Substitutions in a nanobody modelled against HPr

The nanobody covered a largely helical surface of HPr, a bacterial phosphocarrier protein, here from Bacillales. Nothing was measured: every structure and every judgement of binding came from computational prediction.

Target sequence: MEKSFKITTAEGLHARPATILVSSVSPFTASVELLYNNKSVNLKSIMGVMAQAVPAGAVVTISANGTDAEELISKVTEVIISQGLGEEC

Starting nanobody: QVQLQESGGGLVQAGGSLRLSCAASGSLFGIISIGWYRQAPGKQRELVAAIPLGIATYYANSVKGRFTISRDNAANTVYLQMNSLKPEDTAVYYCNVAILDDLLELVKYWGQGTQVTVSS

Predicted starting complex, target first:
């Protein structure tokens, strides 16, 4: 289960947006990765997300696998839009 | 160090209600998420409801409109109000807290669980 987003925060996915993303997915049992620039990291790791150094305007892909992957992708999509972190693309 | 203790489970007829409580001891600084999970015999533990830090509460589709998660910070307690219970809600219910440690890694703490049995 995958979905892509254009990141619109001025700092990209720095500490605060990273914390919001990780918080939104951490309750789910599915495994989840953030793909950017041909590198994937565990989206349940704040340090991993920050180390990606995702800039403003970048396109990232969130990929989830597991029994609740569909709900996870739906929740993270809602959070990205409502918190102003990005747009679907 | 966090310790969690669930209570409020029991036997109830279909259509009935139960309120689960989860008392927490220890420091809750660095909380990323608080949630309720359940595990029926022979099944994987599943997420029921969660309060993620700074964002809207989540409910599994199977419980939306019937269950309500809440938190009382003064009492250091998390609740799950379960209404319109169905036999398929029968499971052991666990509360869970996810906290960032000093290395910015998520550490999950679990209670021992409370049994909920819904008879038809």
């Amino acid at each position: 289960m995958e979905k892509s987003f254009k990141i619109t925060t001025a700092e990209g996915l720095h500490a605060r947006p990273a914390t919001i993303l990780v918080s939104s997915v951490s309750p789910f049992t599915a495994s989840v990765e953030l793909l950017y620039n041909n590198k994937s990291v565990n989206l349940k790791s704040i340090m991993g997300v920050m180390a990606q150094a995702v800039p403003a305007g970048a396109v990232v892909t969130i990929s989830a696998n597991g029994t609740d992957a569909e709900e996870l992708i739906s929740k993270v999509t809602e959070v990205i839009i409502s918190q102003g972190l990005g747009e679907e693309c | 160090q966090v310790q969690l203790q669930e209570s409020g489970g029991g036997l109830v007829q279909a259509g009935g209600s139960l309120r689960l409580s989860c008392a927490a001891s220890g420091s809750l600084f660095g909380i990323i998420s608080i949630g309720w999970y359940r595990q029926a015999p022979g099944k994987q533990r599943e997420l029921v409801a969660a309060i993620p830090l700074g964002i809207a509460t989540y409910y599994a589709n199977s419980v939306k409109g019937r269950f309500t998660i809440s938190r009382d910070n003064a009492a250091n307690t998390v609740y799950l109000q379960m209404n319109s219970l169905k036999p398929e809600d029968t499971a052991v219910y666990y509360c869970n807290v996810a906290i960032l440690d000093d290395l910015l890694e998520l550490v999950k703490y679990w209670g021992q669980g409370t049994q909920v049995t819904v008879s038809s």

Residues are numbered sequentially along each chain, without an antibody scheme. Every substitution was in the binder, and the starting design served as the first running best.

Round 1 put methionine in place of Ala56, a CDR2 residue whose backbone hydrogen-bonded to the target's Lys75. Introduced into the binder, it compromised the predicted affinity. Met56 kept that bond and reached the target's Glu78, while the binder's Ile55 lost the target's Ser24. The contacts did not clearly explain the decline.

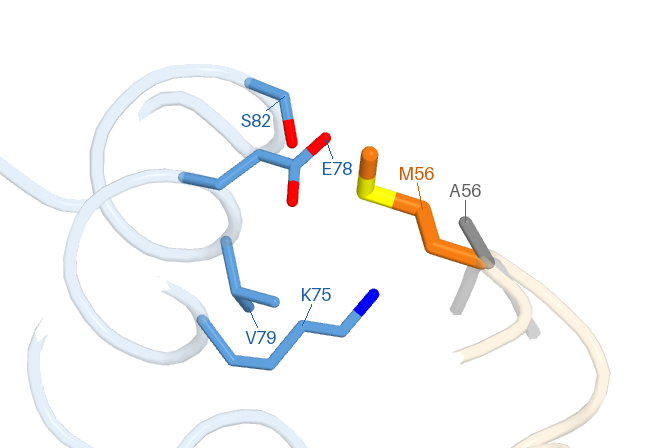
Methionine in place of Ala56 near the target's Lys75 and Glu78, with the old side chain gray, the new one orange and target residues blue. Here and below, any dashes link polar atoms that lie close in one sampled model; some don't hold up in repeat predictions, and the text doesn't count them.

Round 2 placed serine at Gly54, which grazed the target's Gln83, and glutamate at Ile55, which lay against its Ser23, Ser24 and Val79. Built from the running best, this CDR2 variant was the weaker predicted binder. No reliable pose emerged. Losing a hydrophobic side chain beside the target's Val79 may have hurt, though the substitutions were not separated.

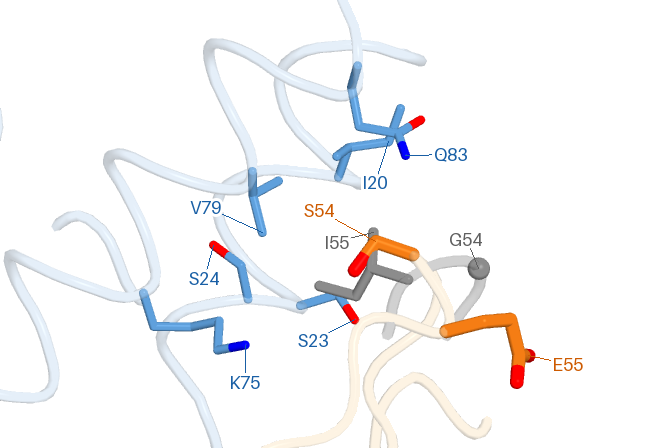
Serine in place of Gly54 and glutamate in place of Ile55, near the target's Ser23, Ser24, Val79 and Gln83.

Round 3 tried glycine alone in place of Ile55, removing the side chain that met the target's Ser23, Ser24 and Val79. The bottom line was poorer predicted binding. The pose was again uncertain, suggesting that isoleucine's nonpolar bulk helped seat CDR2 at this stage.

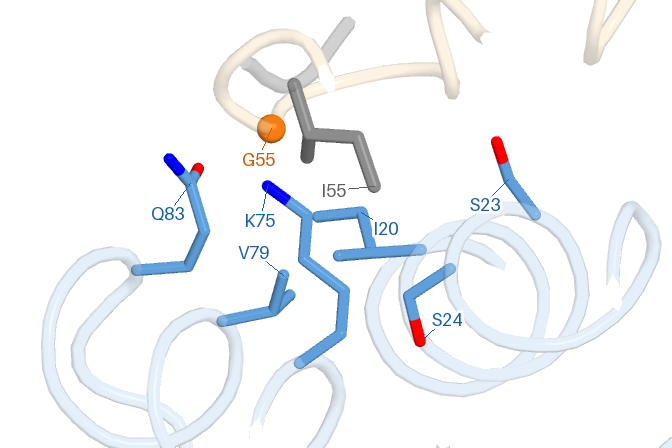
Glycine in place of Ile55, near the target's Ser23, Ser24 and Val79.

Round 4 combined proline in place of the same Ile55 with alanine in place of Tyr58, a CDR2 residue resting on the target's Phe28 and Glu71. The pair was annotated as strongly affinity-reducing in the model. It had no dependable pose. Proline might have distorted the loop, but its effect could not be told from alanine's.

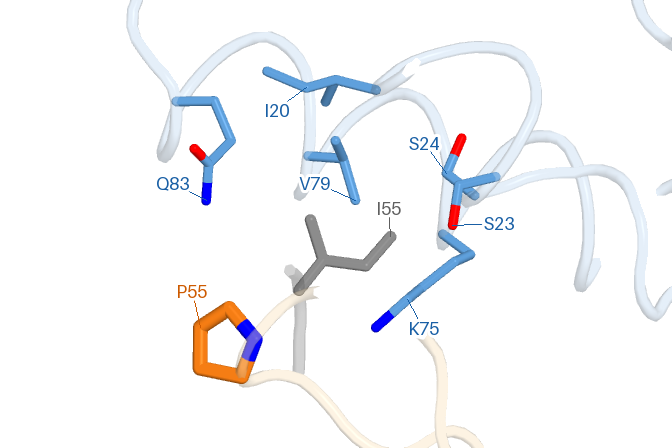
Proline in place of Ile55, laid onto the earlier design's pose near the target's Ser23, Ser24 and Val79.

Round 5 put isoleucine in place of CDR2's Pro52, which skimmed the target's Ser23 and Pro27, and methionine in place of Ala56, the backbone partner of its Lys75. Predicted affinity improved, and both were carried forward. Ile52 packed against the target's Ser23, Ser24 and Pro27, and Met56 against its Val79. The binder's Thr57 now made the bond to Lys75, and its Leu53 lay on the target's Ile20 and Ser23, although two backbone bonds to Ser23 disappeared. Since methionine alone had fared worse, isoleucine made the difference, probably through fuller packing.

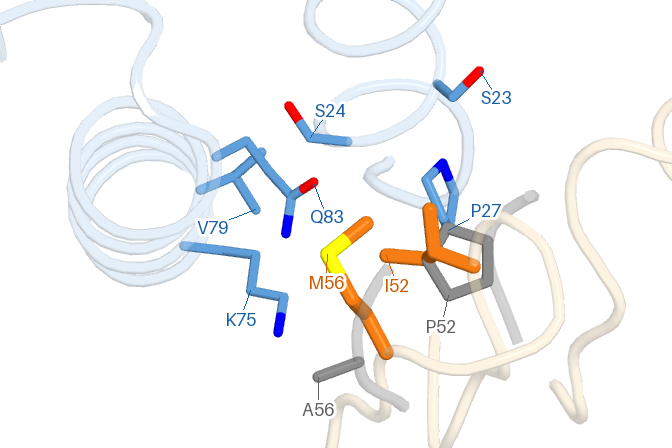
Isoleucine in place of Pro52 and methionine in place of Ala56, near the target's Ser23, Ser24, Pro27 and Val79.

Round 6 tried serine in place of Thr57, whose backbone bonded to the target's Lys75, and arginine in place of Tyr58, which touched its Phe28 and Glu71. Binding dropped sharply, per the model. No trustworthy pose remained to explain why. Arginine's charge might have suited Glu71 but clashed with that of Lys75.

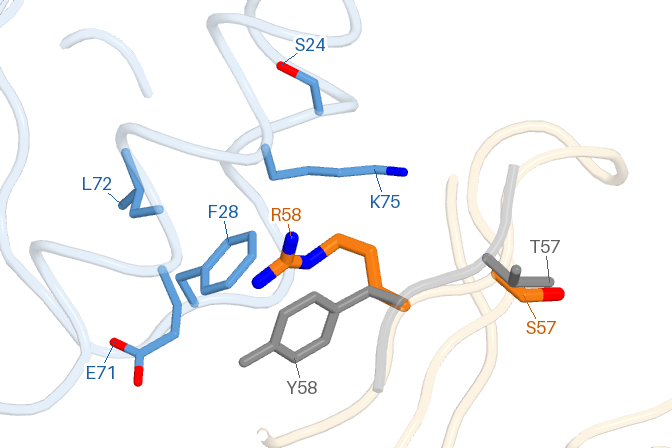
Serine in place of Thr57 and arginine in place of Tyr58, laid onto the earlier design's pose near the target's Phe28, Glu71 and Lys75.

Round 7 put serine in place of CDR2's Leu53, which covered the target's Ile20 and Ser23. This substitution compromised the expected affinity. Ser53 only brushed Ser23, presumably being too short and polar to shield Ile20. A new contact between the binder's Tyr58 and the target's Lys75 did not compensate.

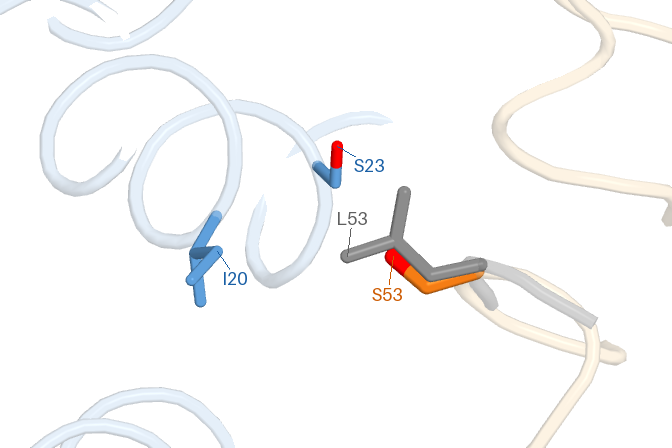
Serine in place of Leu53, near the target's Ile20 and Ser23.

Round 8 placed isoleucine at Thr57, the backbone partner of the target's Lys75, and aspartate at CDR3's Leu104, which leaned on its Met47. The variant was a much weaker predicted binder than the running best. Its pose was unresolved. A carboxylate would be costly to bury against methionine, though Ile57 may also have contributed.

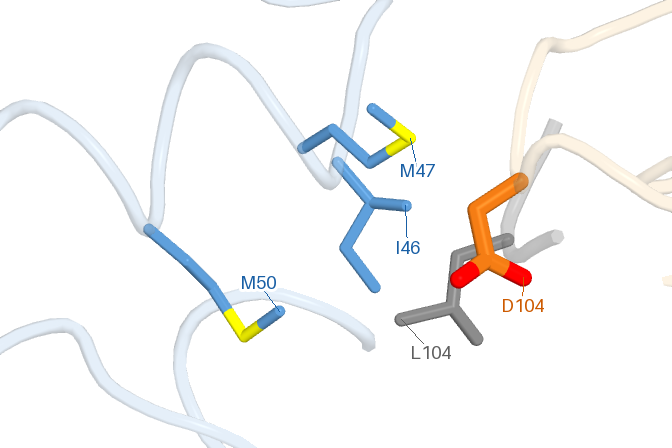
Aspartate in place of Leu104, near the target's Ile46, Met47 and Met50.

Round 9 tried isoleucine in place of CDR3's Leu106, which had only glancing contact with the target's Val22, Ser26 and Lys44. The result was greatly improved predicted binding, and Ile106 joined the running best. Its contacts were just as faint and did not explain the gain. Branching nearer the backbone may have steadied the loop.

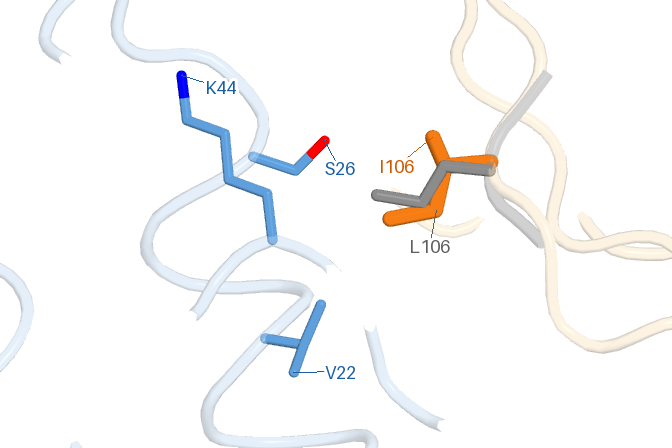
Isoleucine in place of Leu106, near the target's Val22, Ser26 and Lys44.

Round 10 put threonine in place of Ile52, which spanned the target's Ser23, Ser24 and Pro27, and tryptophan in place of CDR3's Leu100, which touched its Ile46. The model marked the pair as strongly affinity-reducing. Thr52 retained only Ser23, Trp100 still met Ile46, and the binder's Tyr58 traded packing for a hydrogen bond with the target's Glu71. Thinner packing or tryptophan's bulk could have been responsible.

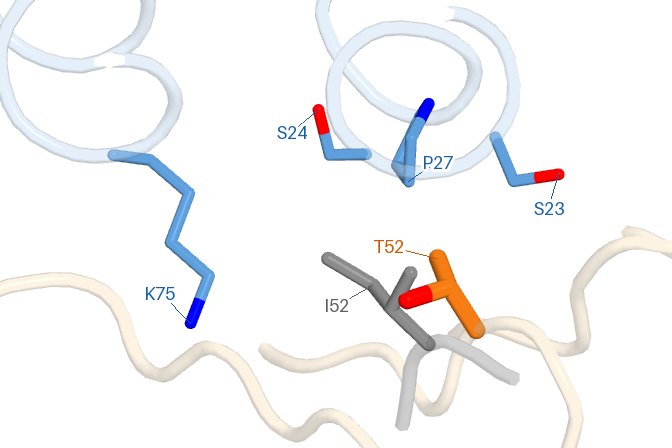
Threonine in place of Ile52, near the target's Ser23, Ser24 and Pro27.

Round 11 again used threonine in place of Ile52, now with phenylalanine in place of Leu53, which sat on the target's Ile20 and Ser23. Computed affinity was greatly reduced. Both positions kept their partners, so the contacts offered no explanation. Threonine's polarity was a shared suspect with round 10, but it was never tested alone.

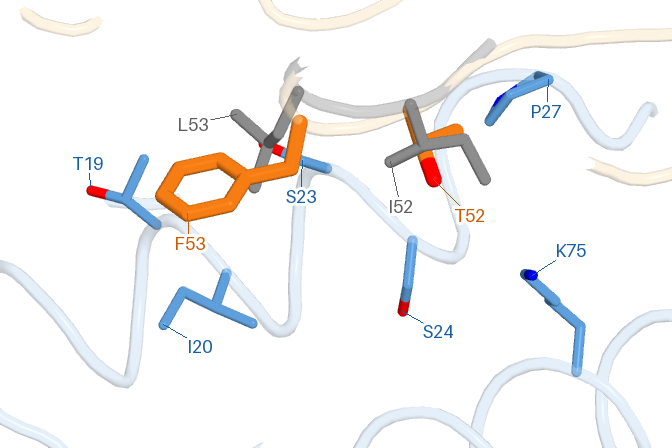
Threonine in place of Ile52 and phenylalanine in place of Leu53, near the target's Ile20, Ser23, Ser24 and Pro27.

Round 12 tried valine in place of CDR1's Ser33, which grazed the target's Ser26 and Pro27, and lysine in place of CDR3's Ala98, which just reached its Ser26. Binding rose substantially, per the model, and both entered the running best. Val33 packed on the target's Ser23 and Pro27 and Lys98 on its Ser26, while the binder's Lys108 lost its bond to the Ser26 backbone. The larger side chains probably filled spare room, though neither could be credited alone.

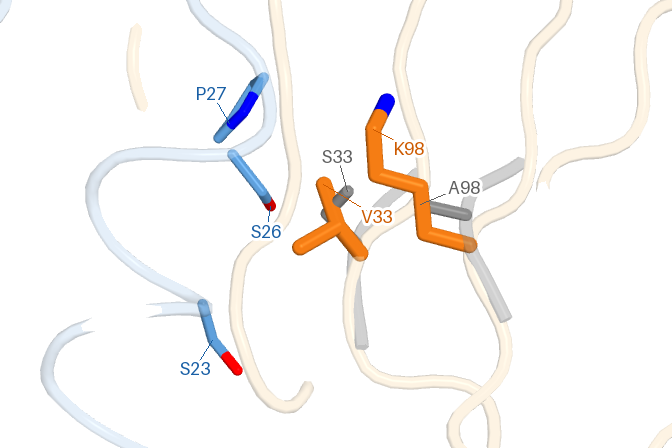
Valine in place of Ser33 and lysine in place of Ala98, near the target's Ser23, Ser26 and Pro27.

Round 13 put lysine in place of Tyr58, still on the target's Phe28 and Glu71, and leucine in place of Ile106, which by now packed on its Ile46. Together they severely compromised the predicted affinity. Lys58 kept both partners and the binder's Asn61 bonded to Glu71, but Leu106 lost Ile46. Given round 9, leucine plausibly explained much of the loss.

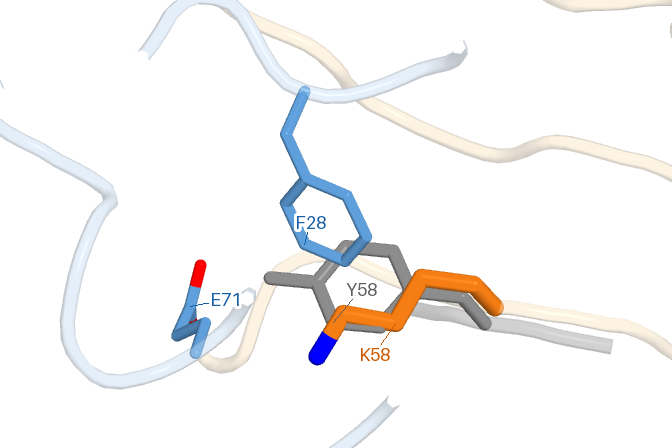
Lysine in place of Tyr58, near the target's Phe28 and Glu71.

Round 14 returned proline in place of Ile52, which touched the target's Ser23, Ser24 and Pro27, and put tyrosine in place of Ile106, beside its Ile46. This variant was by far the weaker predicted binder. It could not be placed with confidence. Proline presumably undid earlier packing, and tyrosine may have been too large.

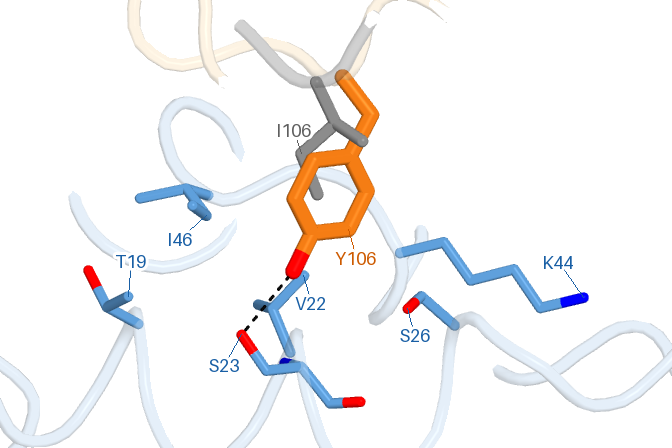
Tyrosine in place of Ile106, near the target's Val22, Ser26, Lys44 and Ile46.

Round 15 tried glutamine in place of CDR1's Ile32, which rested on the target's Ser23. The bottom line was poorer computed binding. Gln32 hydrogen-bonded to Ser23, but the binder's Ile52 left that serine and gained the target's Lys75, and its Leu100 lost the target's Ile46. The polar bond apparently did not repay the disturbed packing.

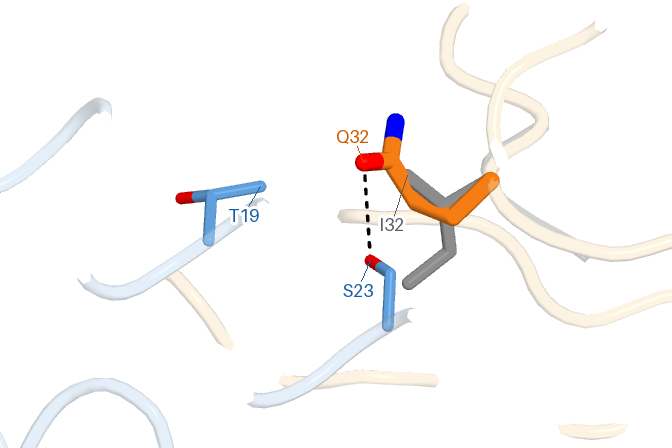
Glutamine in place of Ile32, near the target's Thr19 and Ser23.

Round 16 put leucine in place of Ile32, on the target's Ser23, and alanine in place of Tyr58, on its Phe28 and Glu71. The pair was roughly affinity-neutral in the model and was not kept. Leu32 made only light contacts, Ala58 still touched Phe28, and the binder's Asn61 and Ile52 picked up the target's Glu71 and Lys75, respectively. The aromatic ring thus seemed dispensable here, perhaps because nearby residues compensated.

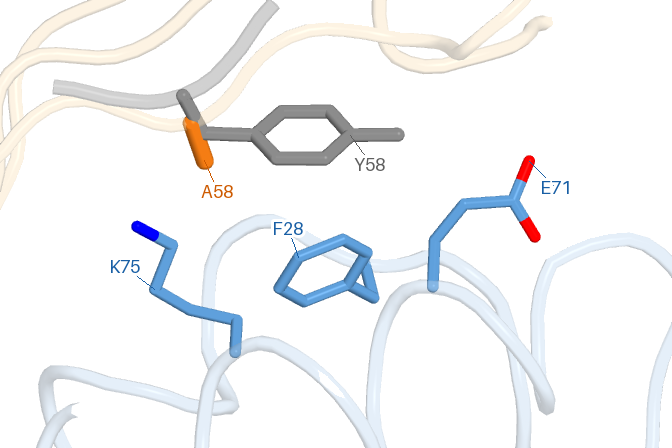
Alanine in place of Tyr58, near the target's Phe28, Glu71 and Lys75.

Round 17 placed proline at Leu53, which covered the target's Ile20 and Ser23, and phenylalanine at Tyr58, which met its Phe28 and Glu71. Predicted affinity was sharply reduced. Phe58 kept both partners and added the target's Lys75, but Pro53 made no lasting contact. The binder's Ile55 moved onto the target's Ile20, Val79 and Gln83, while its Ile52 lost Pro27 and its Thr57 lost the Lys75 bond. This suggested that proline had reshaped CDR2, although it was not tested alone.

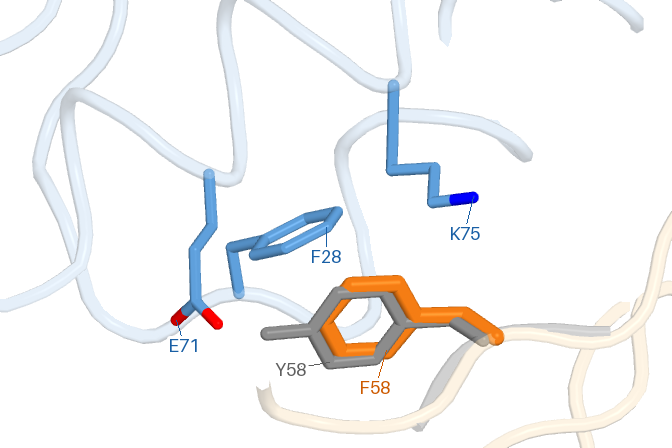
Phenylalanine in place of Tyr58, near the target's Phe28, Glu71 and Lys75.

The best design overall came from round 12 and carried Val33, Ile52, Met56, Lys98 and Ile106. It had a confidently modelled interface and was predicted to bind far better than the start.

Final nanobody: QVQLQESGGGLVQAGGSLRLSCAASGSLFGIIVIGWYRQAPGKQRELVAAIILGIMTYYANSVKGRFTISRDNAANTVYLQMNSLKPEDTAVYYCNVKILDDLLEIVKYWGQGTQVTVSS

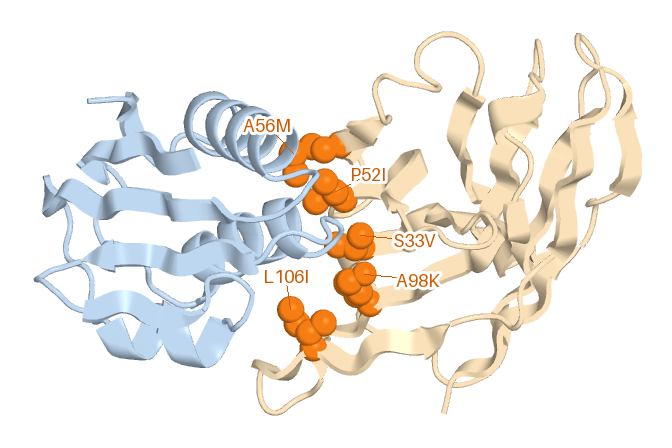
The whole final complex, with the target pale blue, the binder pale orange and side chains that differ from the start as orange spheres.

Against this target, the predictions favored close, mostly aliphatic packing around its Ser23 and Pro27. The binder supplied this through Ile32, Val33, Ile52 and Leu53, the last also covering the target's Ile20, with framework residues Tyr37 and Leu47, along with Ala50, enclosing Pro27. In CDR3, the favored design set Lys98 against the target's Ser26, and Leu100, Leu104 and Ile106 over its hydrophobic Ile46 and Met47 patch, with isoleucine clearly preferred to leucine at 106. On the other flank, the binder's Met56, helpful only as part of the pair with Ile52, met the target's Val79 and Gln83, and its Thr57 backbone bonded to Lys75.

The predictions argued against polar replacements at binder positions 32 and 53 and against removing Ile55 from the starting design. Less certainly, because the substitutions came in pairs, they disfavored threonine at 52, proline at 53 or 55, positive charge at 58, aspartate at 104 and large aromatics at 53, 100 or 106. New hydrogen bonds did not by themselves bring better predicted binding, whereas well-fitted nonpolar side chains featured in every predicted gain.